# Mutating a minibinder against an extradiol dioxygenase domain protein

The target is an extradiol ring-cleavage dioxygenase class III enzyme subunit B domain-containing protein from leotiomyceta.

Target sequence: MPVAPVIALSHGGGPLPILGDKNHESIVYSLKNRVPKILGLGTPSAPRAIVLVTAHWSTAVPTVSSAARHDLYYDYSGFPSESYALKYPAPGDPPIAREIKALLDADGLRARLDPNRGWDHGVFIPMLLVNPAADVPIVQVSVLADDRWSALRAWRTLPHANQMHPPRAGEHFMPLLVCAGAAGDGEKAGVYKDVYSGVDILTYYWGAPQVD

Starting binder: MKNNRIAIIIEYDPSKKGRRQIYPVFVQRDGKLTLEAFARVVFDDDGNLRYVDVFDPDSGTTYRFYVER

Co-folded model of the target and the binder:
Amino acid sequence: MPVAPVIALSHGGGPLPILGDKNHESIVYSLKNRVPKILGLGTPSAPRAIVLVTAHWSTAVPTVSSAARHDLYYDYSGFPSESYALKYPAPGDPPIAREIKALLDADGLRARLDPNRGWDHGVFIPMLLVNPAADVPIVQVSVLADDRWSALRAWRTLPHANQMHPPRAGEHFMPLLVCAGAAGDGEKAGVYKDVYSGVDILTYYWGAPQVD
Amino acid sequence: MKNNRIAIIIEYDPSKKGRRQIYPVFVQRDGKLTLEAFARVVFDDDGNLRYVDVFDPDSGTTYRFYVER
Repeated sequence: MPVAPVIALSHGGGPLPILGDKNHESIVYSLKNRVPKILGLGTPSAPRAIVLVTAHWSTAVPTVSSAARHDLYYDYSGFPSESYALKYPAPGDPPIAREIKALLDADGLRARLDPNRGWDHGVFIPMLLVNPAADVPIVQVSVLADDRWSALRAWRTLPHANQMHPPRAGEHFMPLLVCAGAAGDGEKAGVYKDVYSGVDILTYYWGAPQVD
Repeated sequence: MKNNRIAIIIEYDPSKKGRRQIYPVFVQRDGKLTLEAFARVVFDDDGNLRYVDVFDPDSGTTYRFYVER
């Protein structure tokens, strides 16, 4: 496949997927059974590393976890004590972190490396279900706050008469992966649905066969 | 193994604190990691996904993808 797997997902609320919460049963099934297949875990196509961009690390400039090992940062409160004893000892990947910083810097951003911050629950909660062996290196990347949008666009924006609004999603909605897979090759997104507290949560992915 | 695949996971958060965040979107194509776009994910006041703005820094194009209910 010319594109390695890309997946946009949500794990639900805090550590609840690990705690046996019934509202997360659909999400837990998918994290255990669909995401590993999408990533190719347990096959010759298994990734040598995962770059993980999480909503739970918001910074003014893009920041990348850059050490060979990171502790966990239990960025939640009000949960049972076992939630604060979870372990996920996957290694980091300093060379990939430096490559990501270089990509961001080439677009004019002053990205930072952070060898000290622990991985937050947006990393370790889904990964505990997706790959409990913790044997694939992870590099975490932060998101940016909304007030950075205008500055980001001003650096690279040119007027385009052909701005397009694709058909509104129903069963084909692709919020975060449209630019990841759709920008130049016409490859269709895979999609699956979970139910969480009466709300549909959709997961979109590219670079993998469709899962049920 | 000679596998050089780097997979990308984007973990989004529909709660209040995740409502208007900007995601750098990375993809590995033909063995090469690239920064493809920046995505601003926008939720409404009820926590429902409203639309995603996608900025492609190479073309300078911005797209908006709306969510049907």

All structures and outcomes here were computed rather than measured, and real binding may differ.

## The N-terminal loop and first three strands

The first design combined N3->S and Q21->L. The binder's N3 had hydrogen-bonded to the target's S45 and A46 backbone, while Q21, in strand 2, touched target V143 and hydrogen-bonded to A55. Grafting both onto the starting binder improved its predicted grip. Serine kept the loop bonds and added contacts, while leucine still packed against A55 and V143, perhaps suiting that nonpolar patch. Either could have been responsible, and this design became the incumbent.

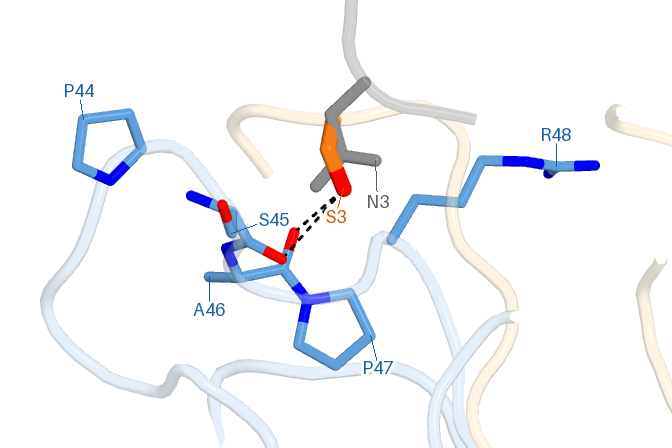
N3->S beside target S45 and A46, with the old side chain gray, the new one orange and target residues blue. In every panel, a dashed line is a polar contact in that particular model; the text counts only contacts that most of the models share.

Next came I10->L, L21->I and P24->L. The binder's I10, in strand 1, had paired with the target's I7 and L9 backbone, L21 touched A55 and V143, and P24 touched V53. Here's the deal with this variant: it was predicted to bind worse. L10 gained target V53 and L176, but I21 lost A55 and L24 traded V53 for P62. Strand 2 may have seated less well.

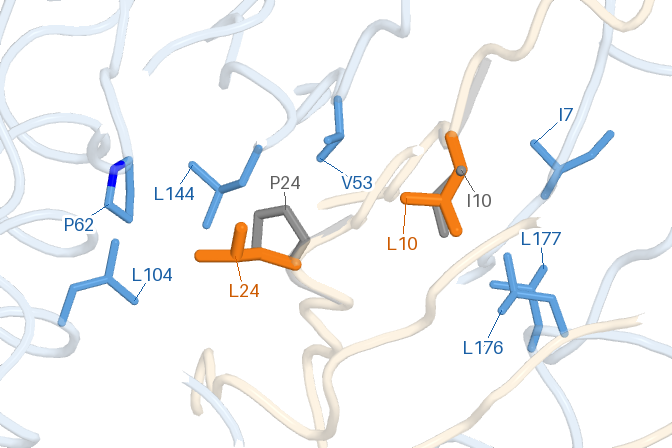
I10->L and P24->L near target V53, P62 and L176.

Another design tried I22->V, F38->V and R40->H. The binder's I22 had packed against target L144, D146, R148 and W149. In strand 3, F38 touched target L104, L109 and L152, and R40 formed a salt bridge with D146. Against the incumbent on predicted binding, the advantage went to the incumbent. All the replacements touched target W149, but the leucine contacts of F38 and the salt bridge vanished, suggesting the shorter side chains lacked reach.

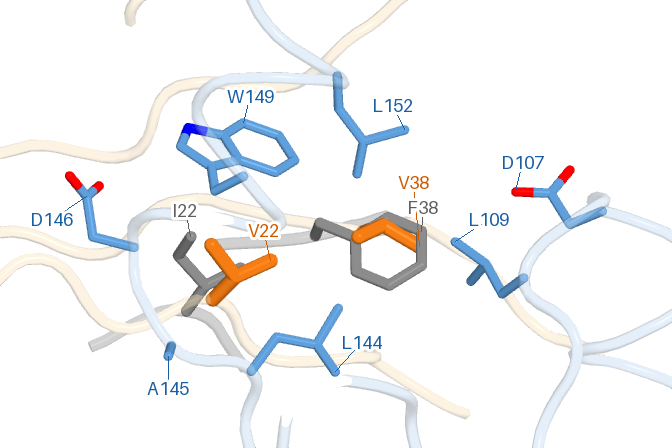
I22->V and F38->V near target L109, L144, W149 and L152.

L35->E came with Y66->F. The binder's L35 had rested on the target's helical L104, while Y66 had no stable contact. Adding these loosened the modelled grip. E35 only grazed target L103, and F66 stayed uninvolved. The likelier cause was a charge placed against a leucine surface.

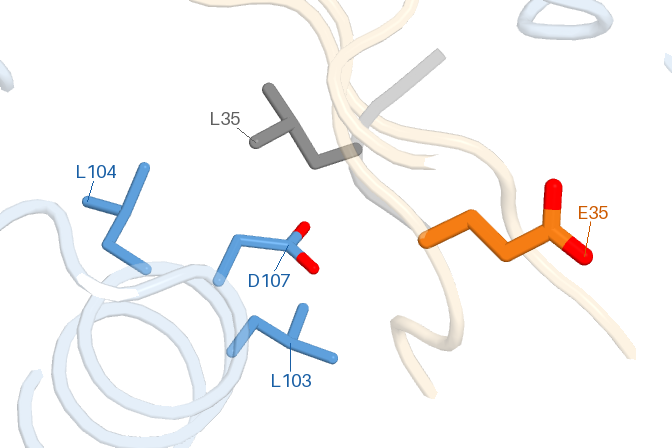
L35->E beside target L103, L104 and D107.

## The helix contacts and the paired strand

The next mutations were P57->V, T62->E and R69->H. The binder's loop residue P57 had hydrogen-bonded through its backbone to target R156, T62 in strand 5 hydrogen-bonded to R153, and R69 made no lasting contact. This variant was predicted to bind better and became the incumbent. V57 kept its bond and packed against target D107, E62 gained a salt bridge with R153 and a hydrogen bond to W149, and H69 stayed free. Charge pairing plausibly helped, though it was not tested alone.

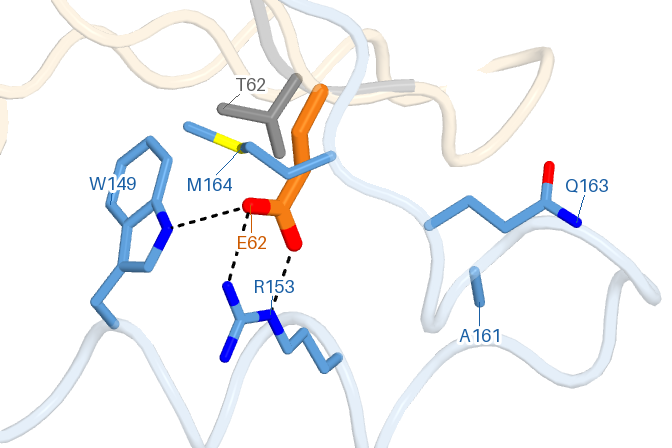
T62->E near target W149 and R153.

I9->H, R40->Q and E62->N followed. The binder's I9 had nestled among target I7, L9, I50 and L52, while R40 and E62 formed salt bridges with D146 and R153. In predicted binding, the incumbent had the edge. The pose shifted, both bridges disappeared, and H9 lost target I50 despite keeping its backbone pairing. A polar ring probably suited that hydrophobic site poorly, but the lost charges could also explain the result.

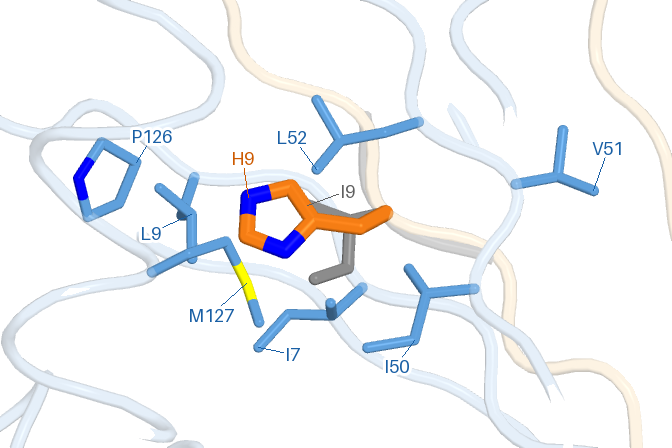
I9->H among target I7, L9, I50 and L52.

Then came A7->F and V57->N. The binder's A7 had touched target P5 and P47 while pairing with the A49 and V51 backbone, and V57 packed against D107. Grafting these on weakened the predicted grip. F7 added target L39 and N57 hydrogen-bonded to D107, but the binder's M1, K2 and I6 lost contacts. The bulky ring may have unsettled the N-terminal segment.

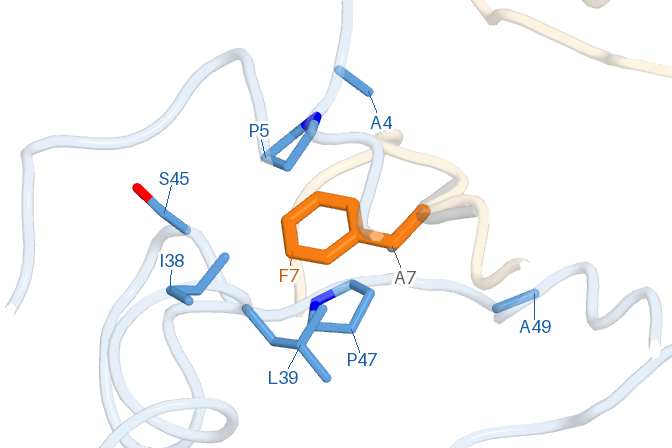
A7->F near target P5, L39 and P47.

## Strand 2 and the surrounding loops

V25->I and E68->Y changed binder positions with no persistent target contact in the incumbent. The deal here: predicted binding was about the same. Neither replacement found a partner, which probably explains the tie. The incumbent stayed.

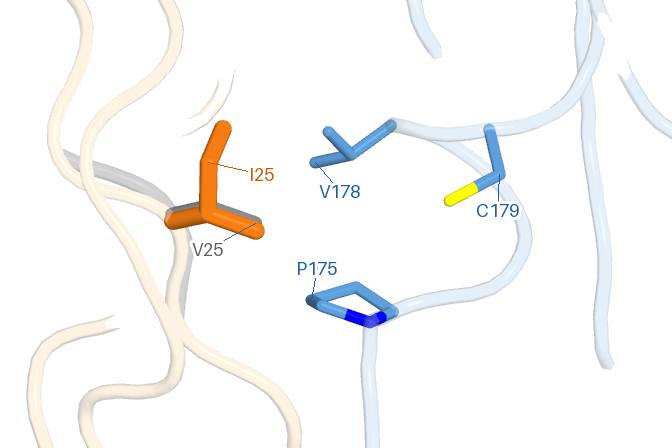
V25->I near target P175, V178 and C179.

R20->A, R29->K and R40->Q went in together. The binder's R20 and R40 had both formed salt bridges with target D146, and R29 lay against V3. Variant versus incumbent, the prediction favored the incumbent. K29 hydrogen-bonded to the target's G181 backbone, but A20 hardly reached D146 and Q40 kept only W149. Leaving that aspartate without its arginines was probably costly.

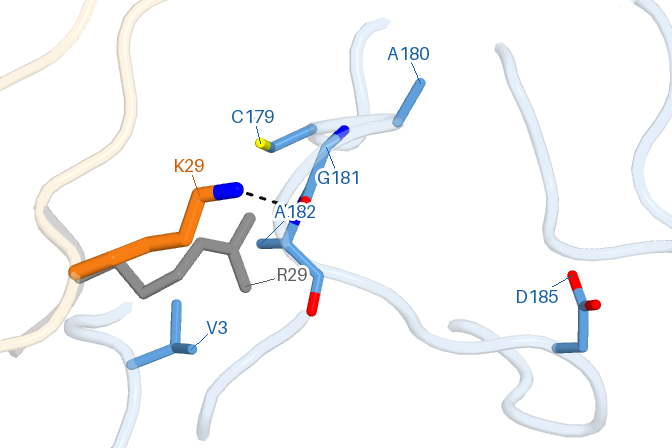
R29->K near target V3 and G181.

S3->N, L21->Q and V57->P restored starting residues. The binder's S3 had bonded to target S45 and A46, L21 touched A55 and V143, and V57 contacted D107 and R156. These reversions loosened the computed grip. Q21 regained its hydrogen bond, but N3 lost target S45 and P57 lost R156. Since E62 remained, at least one of the reverted positions apparently mattered too.

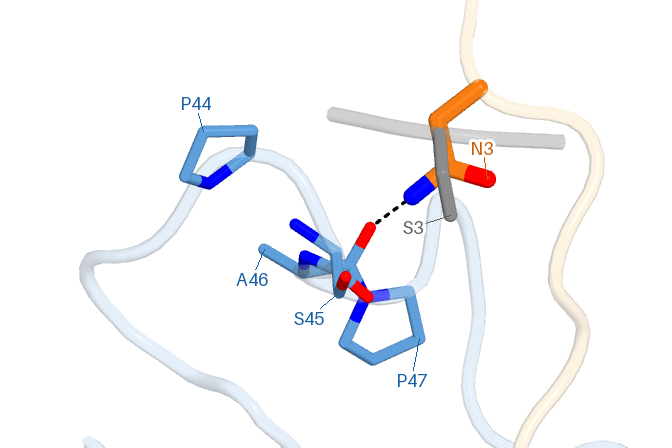
S3->N beside target S45 and A46.

## Across the binder's sheet

A37->E, V52->I and E62->I were tried next. The binder's A37 had no regular partner, V52 grazed target L176, and E62 bonded to W149 and R153. This variant was expected to bind worse. E37 hydrogen-bonded to the target's F173 backbone and I52 packed against L176, while I62 merely rested on W149 and R153. Nonpolar contact seemed a poor substitute for the salt bridge.

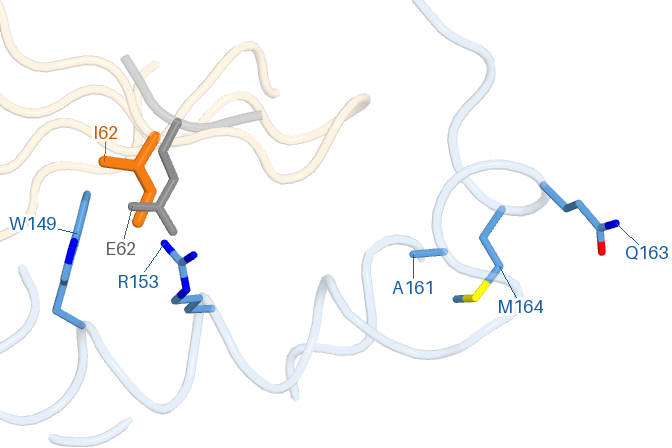
E62->I beside target W149 and R153.

Another design carried S3->D, Y12->T and R64->Y. The binder's S3 had held the target's S45 and A46 backbone, Y12 packed along A8 to S10 and hydrogen-bonded to L202, and R64 was unengaged. The predicted advantage lay with the incumbent. D3 lost the loop bonds, T12 kept only its backbone bond to target L9, and Y64 found no partner. Either weakened anchor could account for this.

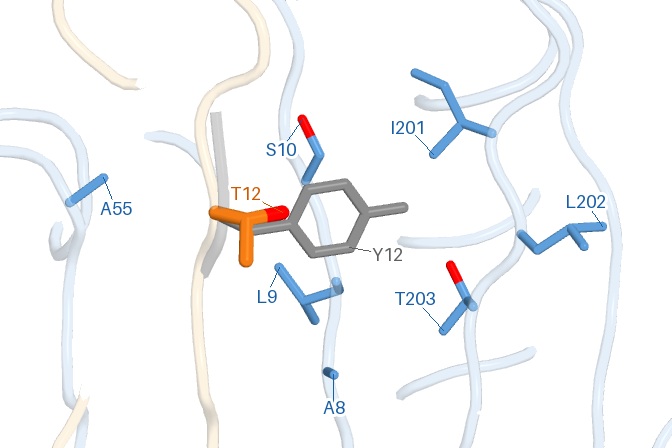
Y12->T near target A8, L9, S10 and L202.

P14->G, L49->G and D53->N followed. The binder's loop residues P14 and L49 had brushed target S10 and I201, and Y204, respectively, while D53 in strand 4 packed against W149. Introducing these slackened the predicted grip. No replacement held a stable contact, and the binder's F55 also lost target W149. The glycines may additionally have made the loops floppier.

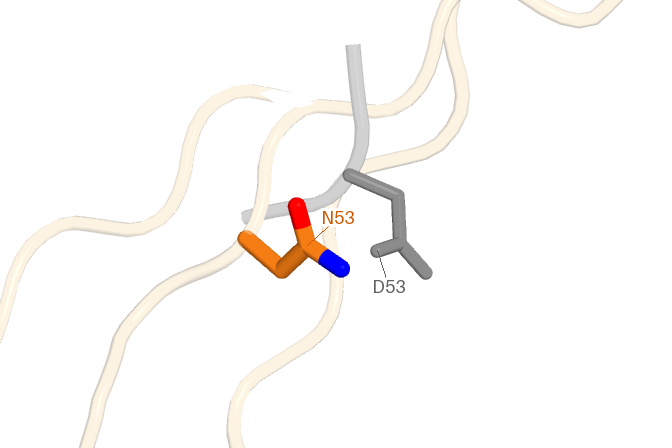
D53->N with the old binder laid onto the new pose and no target residue close enough to draw.

A37->T and F65->A altered strand positions that had no consistent target contact. The upshot for this variant was worse predicted binding. T37 touched target C179 and A65 touched P175, while the binder's F55 lost L152. These contacts offered no clear explanation.

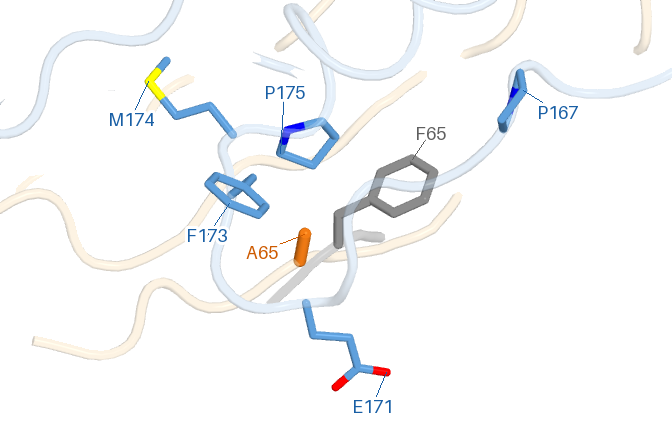
F65->A near target F173, M174 and P175.

I10->L returned alongside P24->F and S59->T. The binder's I10 had packed against target A8, P24 touched V53, and S59 skimmed R156. Against the incumbent, predicted binding was a tie. L10 again reached target V53 and L176, F24 met P62, L104, L109 and L144, and T59 made only glancing contacts. The binder's F55 lost L152 and D58 lost R156, perhaps offsetting the gains. The incumbent stayed.

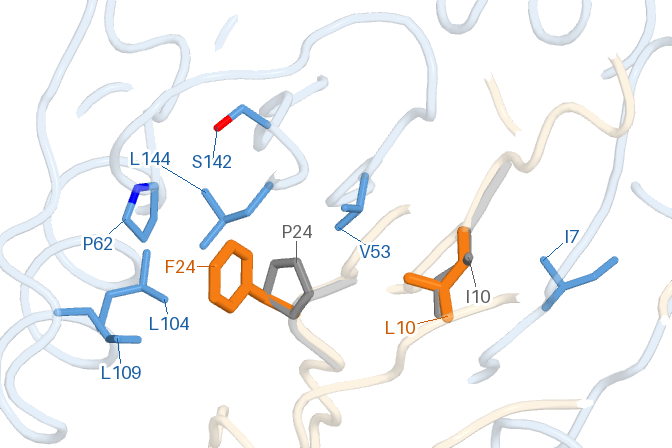
I10->L and P24->F near target V53, P62, L104, L109 and L144.

## What the target wants

The best design overall carried N3->S, Q21->L, P57->V, T62->E and R69->H, and had a confidently predicted interface.

Final binder: MKSNRIAIIIEYDPSKKGRRLIYPVFVQRDGKLTLEAFARVVFDDDGNLRYVDVFDVDSGTEYRFYVEH

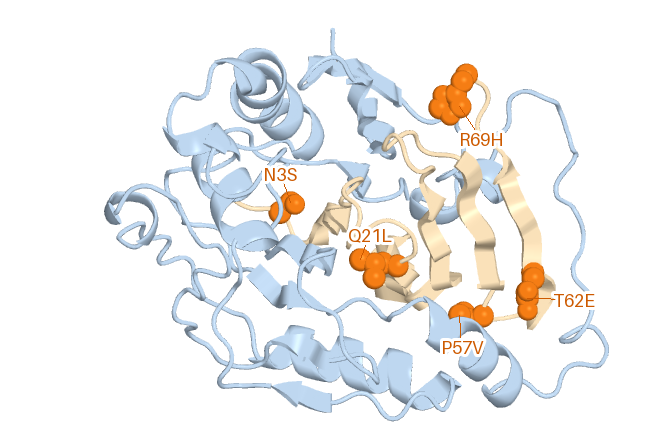
The final complex, with the target pale blue, the binder pale orange and side chains differing from the start as orange spheres.

Mutations always came in groups, so individual preferences remain inferences. The predictions favored a binder whose residues 7 to 11 paired with the target's strands, with a small residue at 7, a hydrophobe at 9 and tyrosine at 12. They also favored sizable hydrophobes at binder positions 22, 35 and 38, with F26 and F55 retained, against the target's helices. The preferred charges were R20 and R40 facing target D146, and E62 facing target R153. The binder's S3, L21 and V57 were favored as a set.

The predictions argued against breaking those salt bridges, putting polar groups on the leucine-rich surfaces, shrinking the large anchors or adding loop glycines. Extra contacts alone did not ensure better predicted binding.